A tyrosine on a helix, flanked by charged side chains and lying near a short strand, marked the binding site on the target, a bacteriocin biosynthesis cyclodehydratase domain-containing protein from Corynebacterium. The binder was a 72-residue minibinder. Every structure and binding verdict here came from computation, and none from experiment.

Target sequence: MRDSTTVQFAPGATVLLRGPASIQFGIDATRSGVIETPVAAALADVLSCLRVPTRLDALAERARRACGLSENDTLSLVAELVSYRVLLTGTPRPVALIGRSPLAAAITPLLVAARIPVRAPLRGESPERFLDNCDPTIPLVVVDQLSAATIFAHALRRHTGPTFAASLIDARTFLGPLKTGHGGPCLHCTHLYHHDRDANWGRVTRQARANPTPPDPLVVAAGAAAAACIIRRLCGAPDPPGVSAPAPERGTFVVVDPFGPVPFTRDVLDPHPSCPVCY

Starting binder: MREVSFSYPINPGFRMKHIFYLDLDSPKGRAIAREVEALEAEYRALLAAVGNTPALRAYFREKAERLQQLAQ

Co-folded model of the target and the binder:
Amino acid sequence: MRDSTTVQFAPGATVLLRGPASIQFGIDATRSGVIETPVAAALADVLSCLRVPTRLDALAERARRACGLSENDTLSLVAELVSYRVLLTGTPRPVALIGRSPLAAAITPLLVAARIPVRAPLRGESPERFLDNCDPTIPLVVVDQLSAATIFAHALRRHTGPTFAASLIDARTFLGPLKTGHGGPCLHCTHLYHHDRDANWGRVTRQARANPTPPDPLVVAAGAAAAACIIRRLCGAPDPPGVSAPAPERGTFVVVDPFGPVPFTRDVLDPHPSCPVCY
Amino acid sequence: MREVSFSYPINPGFRMKHIFYLDLDSPKGRAIAREVEALEAEYRALLAAVGNTPALRAYFREKAERLQQLAQ
Repeated sequence: MRDSTTVQFAPGATVLLRGPASIQFGIDATRSGVIETPVAAALADVLSCLRVPTRLDALAERARRACGLSENDTLSLVAELVSYRVLLTGTPRPVALIGRSPLAAAITPLLVAARIPVRAPLRGESPERFLDNCDPTIPLVVVDQLSAATIFAHALRRHTGPTFAASLIDARTFLGPLKTGHGGPCLHCTHLYHHDRDANWGRVTRQARANPTPPDPLVVAAGAAAAACIIRRLCGAPDPPGVSAPAPERGTFVVVDPFGPVPFTRDVLDPHPSCPVCY
Repeated sequence: MREVSFSYPINPGFRMKHIFYLDLDSPKGRAIAREVEALEAEYRALLAAVGNTPALRAYFREKAERLQQLAQ
């Protein structure tokens, strides 16, 4: 880790004095990481500067003055805290976000707060032109495009990065299916599954697009938060401390139902057997 | 509920600590307590064999975190 590198606390992480020889990096000791040290109070004070981005060489000098730590000891401590995801270095990969709905508007600031660069079409720019100039390897999310699912399934055939749809449907938000690599499931697979259940699916989704209903802001907020969690992982941003989960797998499909008895469900969808895009 | 922990040194004078609150009257709590004891024994053996490397600490950090999640 280079001396000129900056580090800072992850969102929601902090340093608290647990006792005369103990500090912890959050309120729940079972999730936050705990350090036992005879210089606990001084170390907690030094580490409090990490509420803002701080150069490693400046942090090491403060730790030397206040705690008597060598530069090597400080760098080793920082490396451990980065491994614990209490501290962050670097910037996550960008994500492409296509769509201009209230859900898309709610997702964007959550990603910006997580330091994730967001790429989106300019006003008036066609999705095809945007995709032609987009890095095909970055994560890409299509927001509230139910009536155009087949068009986007075809347009994204050349995109190699992970893709999924985020769709607000009445009082729920649907996330996925996650397409990773070649093959499905794709956006058309989801359309076919809906059509299997309701042959009128295409007719009603086209009407809803033509006459959009203002969404329930609670459904938007819950859906946007869940979408941002998936995107954050796809962009290589670390999970919060105390969480260890595998990367989202191919076919991941999430339903966010904030008013239902089960507010969050997760499943894995296979490619639809009749999908002309995936085969 | 009983406090149980798994810890390892980072540097001289600095230890990382993973805390568990376990119900030792329950089968689940006892099973996790046994897993923490096994983790400590494995750590001591590997520490003696290969030294306190960053790779060793990352391996045990991940195992301790998984046990903490199971204990929830």

That tyrosine was the target's Tyr84, and the binder's Met16, His18 and Arg61 rested against it. The binder's second strand paired with the target's strand at Val34 and Glu36, while its second helix formed salt bridges with the target's Glu80 and Arg85. Each variant was built on the best design so far, the incumbent, and compared with it. All edits were to the binder.

## Variant 1: positions 61 and 69

Arginine 61 to histidine and glutamine 69 to methionine, both on the second helix, moved predicted binding downward. His61 still lay against the target's Tyr84 but lacked arginine's hydrogen bond to the Ser83 backbone. Met69 gave up a hydrogen bond to the backbone of the target's Gly242. Either loss could have mattered, and the starting design stayed the incumbent.

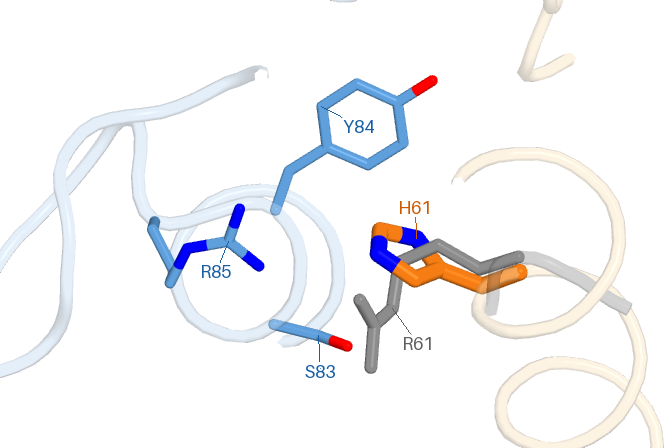
Arginine 61 to histidine near the target's Ser83, Tyr84 and Arg85, with the old side chain gray, the new one orange and target residues blue. Here and below, any dashes link polar atoms that lie close in one sampled model; the text counts only contacts that most of the models share.

## Variant 2: positions 11 and 57

By the model's reckoning, asparagine 11 to aspartate with arginine 57 to glutamate made a weaker binder than the incumbent. On the first strand, Asn11 had hydrogen-bonded to the target's Ser76 and the backbone of Asp73, and Asp11 kept neither bond. On the second helix, a salt bridge to the target's Glu80 became a meeting of like charges. Both edits brought negative charge to an acidic helix, a plausible reason for the decline. Neither was kept.

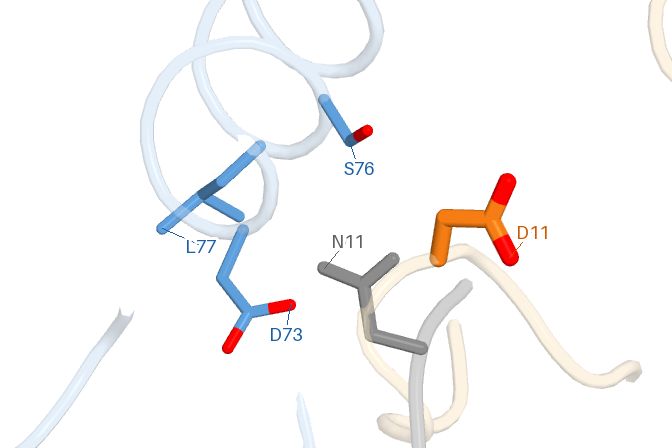
Asparagine 11 to aspartate beside the target's Asp73, Ser76 and Leu77.

## Variant 3: positions 10 and 11

Isoleucine 10 to proline was evaluated together with asparagine 11 to aspartate, and the computed call was unfavorable. Pro10 touched the target's Glu80 as isoleucine had, while Asp11 again lost the hydrogen bonds to Asp73 and Ser76. The repeat cast suspicion on aspartate, though proline, which cannot donate a backbone hydrogen bond, may also have disturbed the first strand. The pair was dropped.

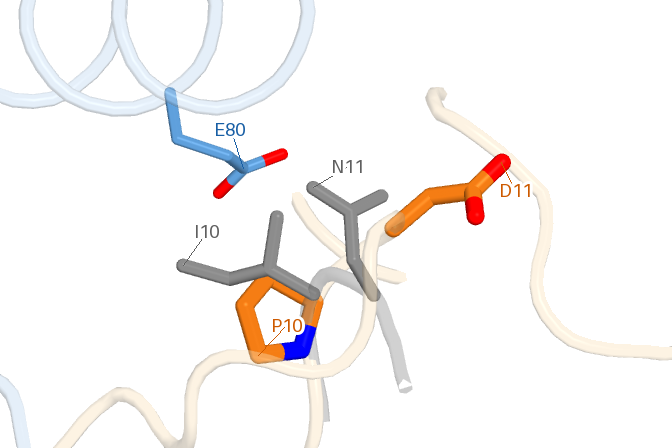
Asparagine 11 to aspartate and isoleucine 10 to proline near the target's Glu80, with the old binder laid onto the new pose.

## Variant 4: position 11

For asparagine 11 to threonine, the direction of predicted binding was upward. Thr11 gave up the bond to the target's Ser76 but hydrogen-bonded to Asp73 and sat against it. Nearby, the binder's Ile10 reached the target's Leu77, and the Gly13 backbone bonded to its Thr37. A neutral hydroxyl can donate to a carboxylate, and threonine favors strands, which may explain why it suited this position. This variant became the incumbent.

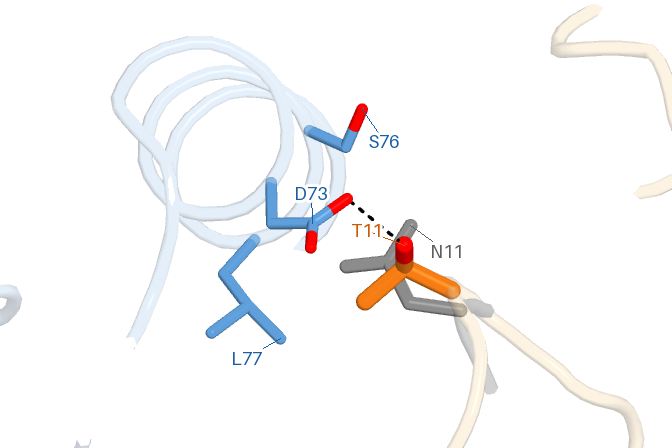
Asparagine 11 to threonine beside the target's Asp73, Ser76 and Leu77.

## Variant 5: position 17

The model rated the lysine 17 to arginine variant about as good a binder as the incumbent. This second-strand residue retained its backbone pairing with the target's Val34 and its salt bridge to Glu36, though arginine came close to the like-charged Arg18. Either long, positive side chain apparently served, and lysine stayed.

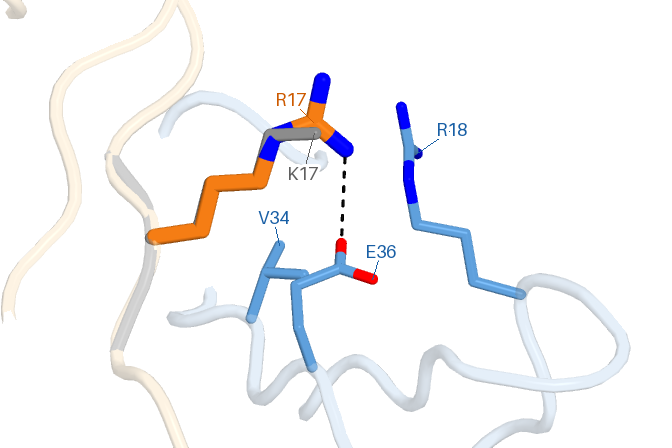
Lysine 17 to arginine among the target's Arg18, Val34 and Glu36.

## Variant 6: positions 10 and 18

Isoleucine 10 to tyrosine with histidine 18 to valine drew a strongly unfavorable prediction. Tyr10 stayed against the target's Ser76, Leu77 and Glu80 but lost Ile35. On the second strand, the shorter Val18 hardly reached the target's Tyr84, where histidine had rested. The backbone bond from the binder's Gly13 to the target's Thr37 also disappeared. The cost could not be divided between the edits, and both were discarded.

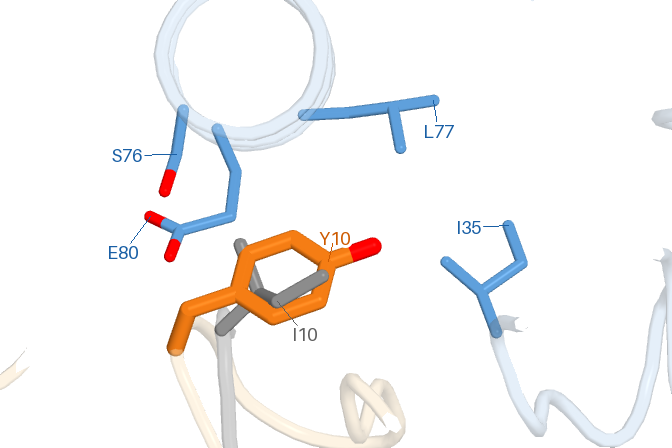
Isoleucine 10 to tyrosine near the target's Ile35, Ser76, Leu77 and Glu80.

## Variant 7: position 69

Glutamine 69 to threonine left predicted binding essentially level. In the incumbent, Gln69 only grazed the target's Arg31 and Gly242, and threonine made no lasting contact. There seemed to be little to lose at this end of the helix. Glutamine remained.

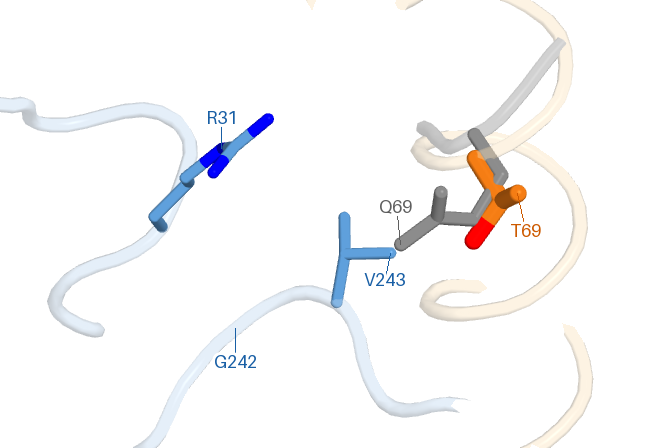
Glutamine 69 to threonine near the target's Arg31, Gly242 and Val243.

## Variant 8: position 16

As modelled, the methionine 16 to phenylalanine variant was a stronger binder than the incumbent. Met16, midway along the second strand, had by now been leaning only on the target's Ile35, whereas Phe16 lay against Gly33 and Tyr84. A flat, rigid ring probably filled the space between the target's strand and helix better, helped by glycine's lack of a side chain. The binder's Ile19 and Glu65 also gained contact with the target's Ala29 and Tyr84, respectively. The edit was carried forward.

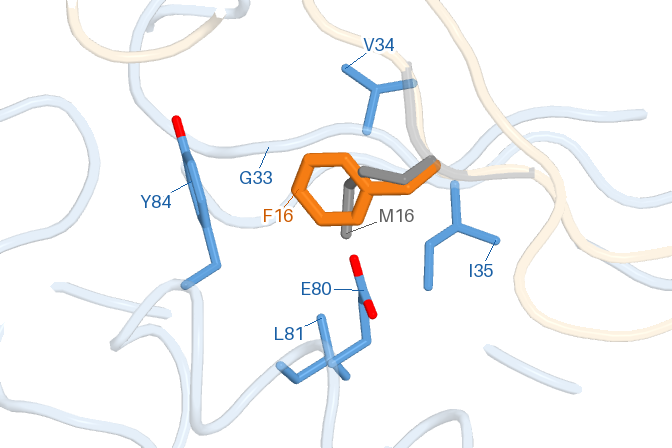
Methionine 16 to phenylalanine among the target's Gly33, Ile35, Leu81 and Tyr84.

## Variant 9: position 61

Arginine 61 to tryptophan was assessed for its effect on binding, and the computed call was unfavorable. In the incumbent, Arg61 formed a salt bridge with the target's Glu80 and lay along Ser83 and Tyr84. Tryptophan touched Tyr84 and Arg85 but offered no charge. Since histidine had also featured in a decline, this position appeared to prefer a long, flexible, positive side chain to a ring. Arginine stayed.

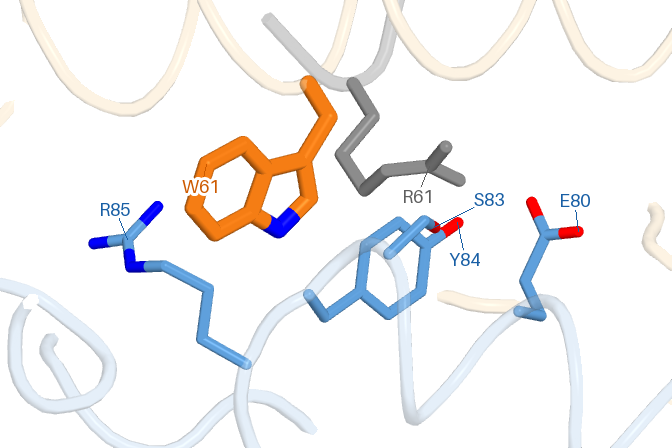
Arginine 61 to tryptophan near the target's Glu80, Ser83, Tyr84 and Arg85.

## Variant 10: positions 13 and 72

Glycine 13 to leucine and glutamine 72 to arginine together sent predicted binding upward. Leu13, in the loop between the strands, preserved the backbone bond to the target's Thr37 and added contact with Pro38. At the binder's tail, Gln72 had hydrogen-bonded to the target's Arg31. Arg72 instead rested against that residue, despite their like charges, and bonded to the backbones of Thr30 and Gly242. Either edit could have supplied the gain, and both entered the incumbent.

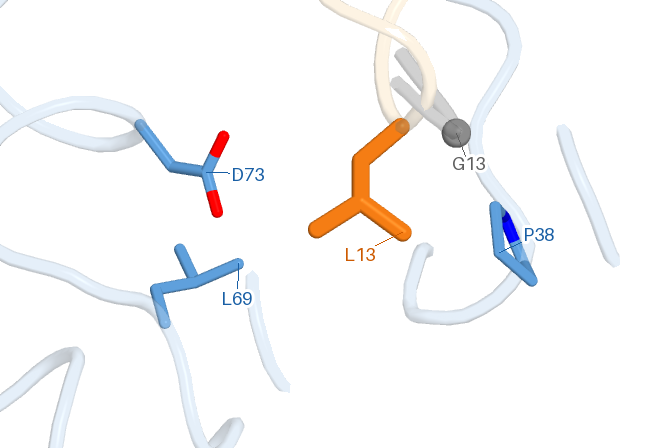
Glycine 13 to leucine near the target's Pro38, Leu69 and Asp73.

## Variant 11: position 14

By the model's reckoning, phenylalanine 14 to proline made a far weaker binder than the incumbent. At the start of the second strand, Phe14 had nestled among the target's Ile35, Thr37, Leu43, Leu69, Asp73 and Leu77. Proline merely brushed the adjacent strand, and the binder's Thr11 and Leu13 lost their hydrogen bonds to the target. Emptying this largely hydrophobic pocket was the likely cause, perhaps compounded by proline's constrained backbone. Phenylalanine was retained.

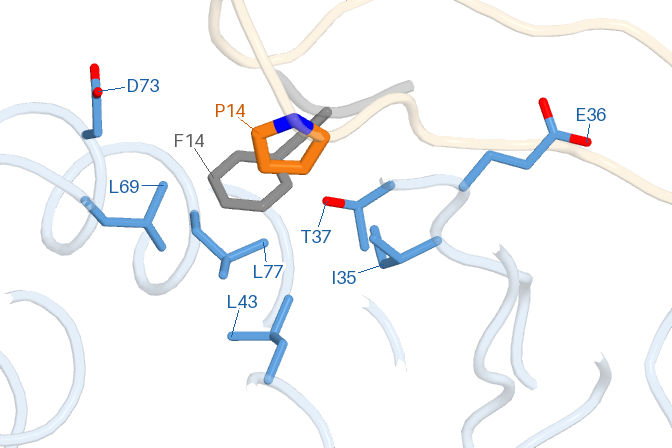
Phenylalanine 14 to proline among the target's Ile35, Thr37, Leu43, Leu69 and Leu77.

## Variant 12: positions 16 and 65

For phenylalanine 16 to glutamine with glutamate 65 to proline, the computed call was sharply unfavorable. Gln16 still touched the target's Ile35 and Tyr84 but lost Gly33, and it put a polar amide into greasy surroundings. Pro65 gave up the salt bridge to the target's Arg85 and may have distorted the second helix. Either could account for the fall, and neither was kept.

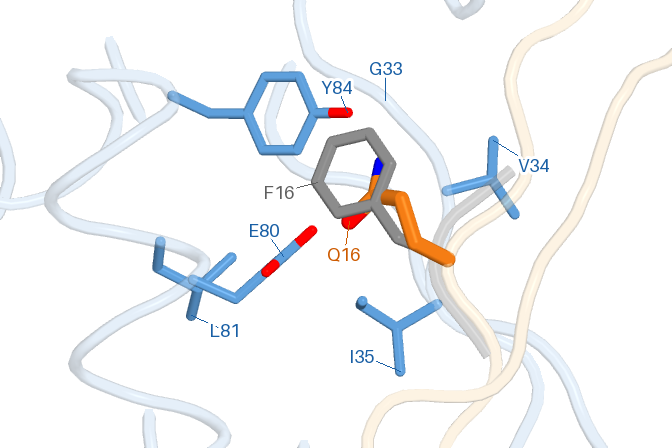
Phenylalanine 16 to glutamine among the target's Gly33, Ile35, Leu81 and Tyr84.

## Variant 13: positions 8 and 49

With tyrosine 8 to phenylalanine and alanine 49 to aspartate, predicted binding rose. First-strand residue 8 only skimmed the target in either form, and first-helix residue 49 had no lasting contact before or after. Elsewhere, the binder's His18 gained a hydrogen bond and packing with the target's Tyr84, while Arg61 lost its salt bridge to Glu80. The edited residues' own contacts did not explain the improvement. Both edits were carried forward.

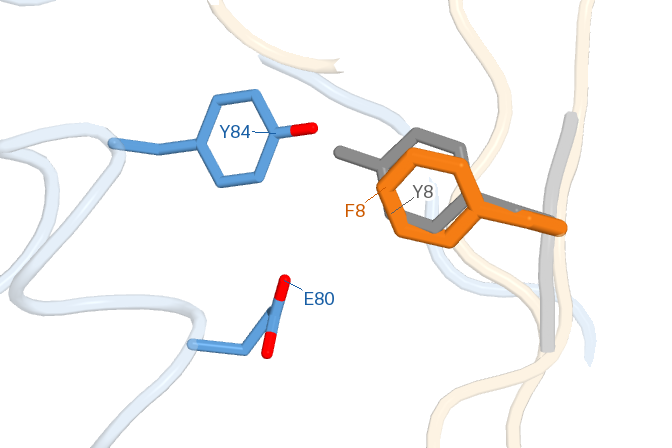
Tyrosine 8 to phenylalanine near the target's Glu80 and Tyr84.

## Variant 14: positions 15 and 68

The model judged arginine 15 to alanine with glutamine 68 to alanine weaker than the incumbent. Ala15 maintained the second strand's backbone pairing with the target's Glu36. Ala68, on the second helix, could not replace glutamine's hydrogen bond to the target's Thr30 backbone, and the binder's Arg72 lost its bond there too. This suggested a loosened helix end, although a role for Arg15 was not excluded. The incumbent stood.

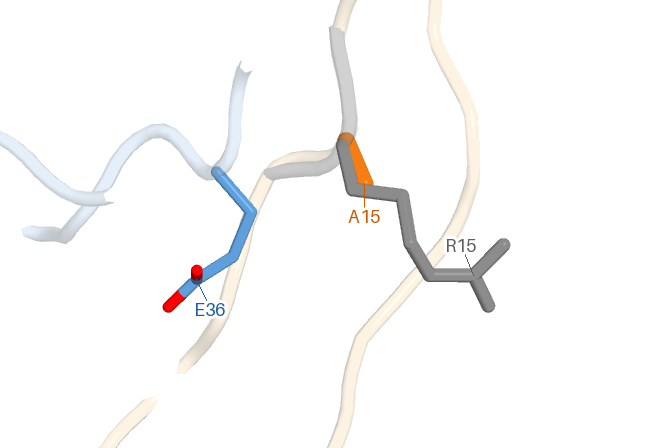
Arginine 15 to alanine beside the target's Glu36.

## Variant 15: positions 13 and 69

Leucine 13 to phenylalanine was evaluated with glutamine 69 to phenylalanine, and the predicted effect was about neutral. Phe13 kept the backbone bond to the target's Thr37 and spread over Pro38, Val39 and Leu69, while the binder's Phe69 only grazed the target's Ser244. The added contact brought no evident net benefit, and the edits were set aside.

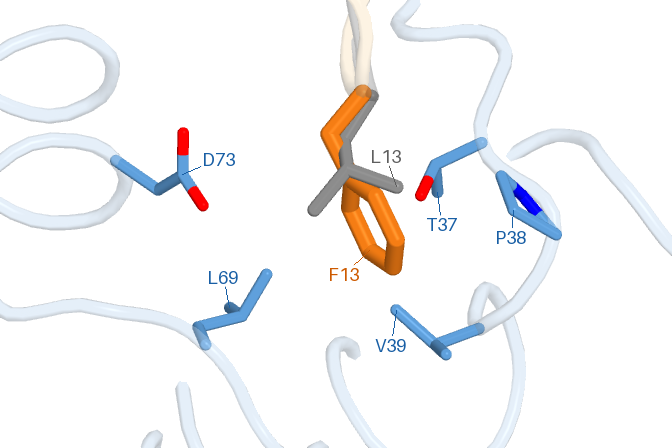
Leucine 13 to phenylalanine near the target's Thr37, Pro38, Val39 and Leu69.

## The resulting design

Variant 13 was the overall best, carrying the new residues Phe8, Thr11, Leu13, Phe16, Asp49 and Arg72. It was predicted to bind far better than the start, with a confidently modelled interface.

Final binder: MREVSFSFPITPLFRFKHIFYLDLDSPKGRAIAREVEALEAEYRALLADVGNTPALRAYFREKAERLQQLAR

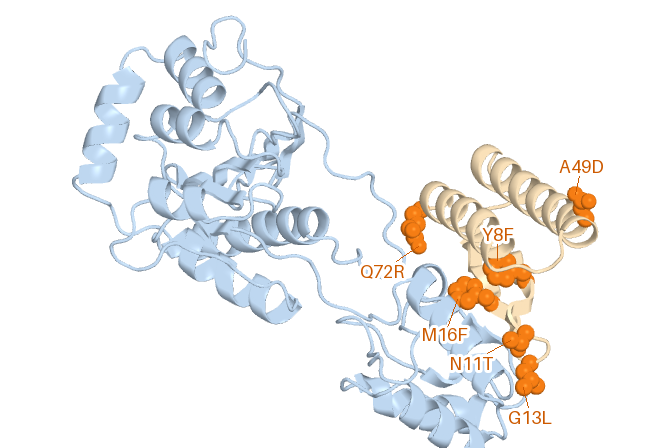
The whole final complex, with the target pale blue, the binder pale orange and side chains that differ from the start as orange spheres.

## What the target wanted

The predictions favored a binder strand paired with the target's Val34 and Glu36 and anchored by aromatic side chains. The binder's Phe14 filled the leucine-lined pocket, and its Phe16 lay between the target's Gly33 and Tyr84. Around that core, they favored threonine at binder position 11 facing the target's Asp73, lysine or arginine at 17 facing Glu36, and arginine at 61 beside Ser83 and Tyr84.

Support for the binder's Ile10, His18, Arg57, Glu65, Gln68 and Arg72 came only from paired edits and was less certain. Position 13 accepted a large hydrophobic residue, and 69 appeared tolerant. The predictions argued against proline at 14 and tryptophan at 61 and, more tentatively, against a polar residue at 16, proline in the second helix, and acidic side chains facing the target's Asp73 and Glu80.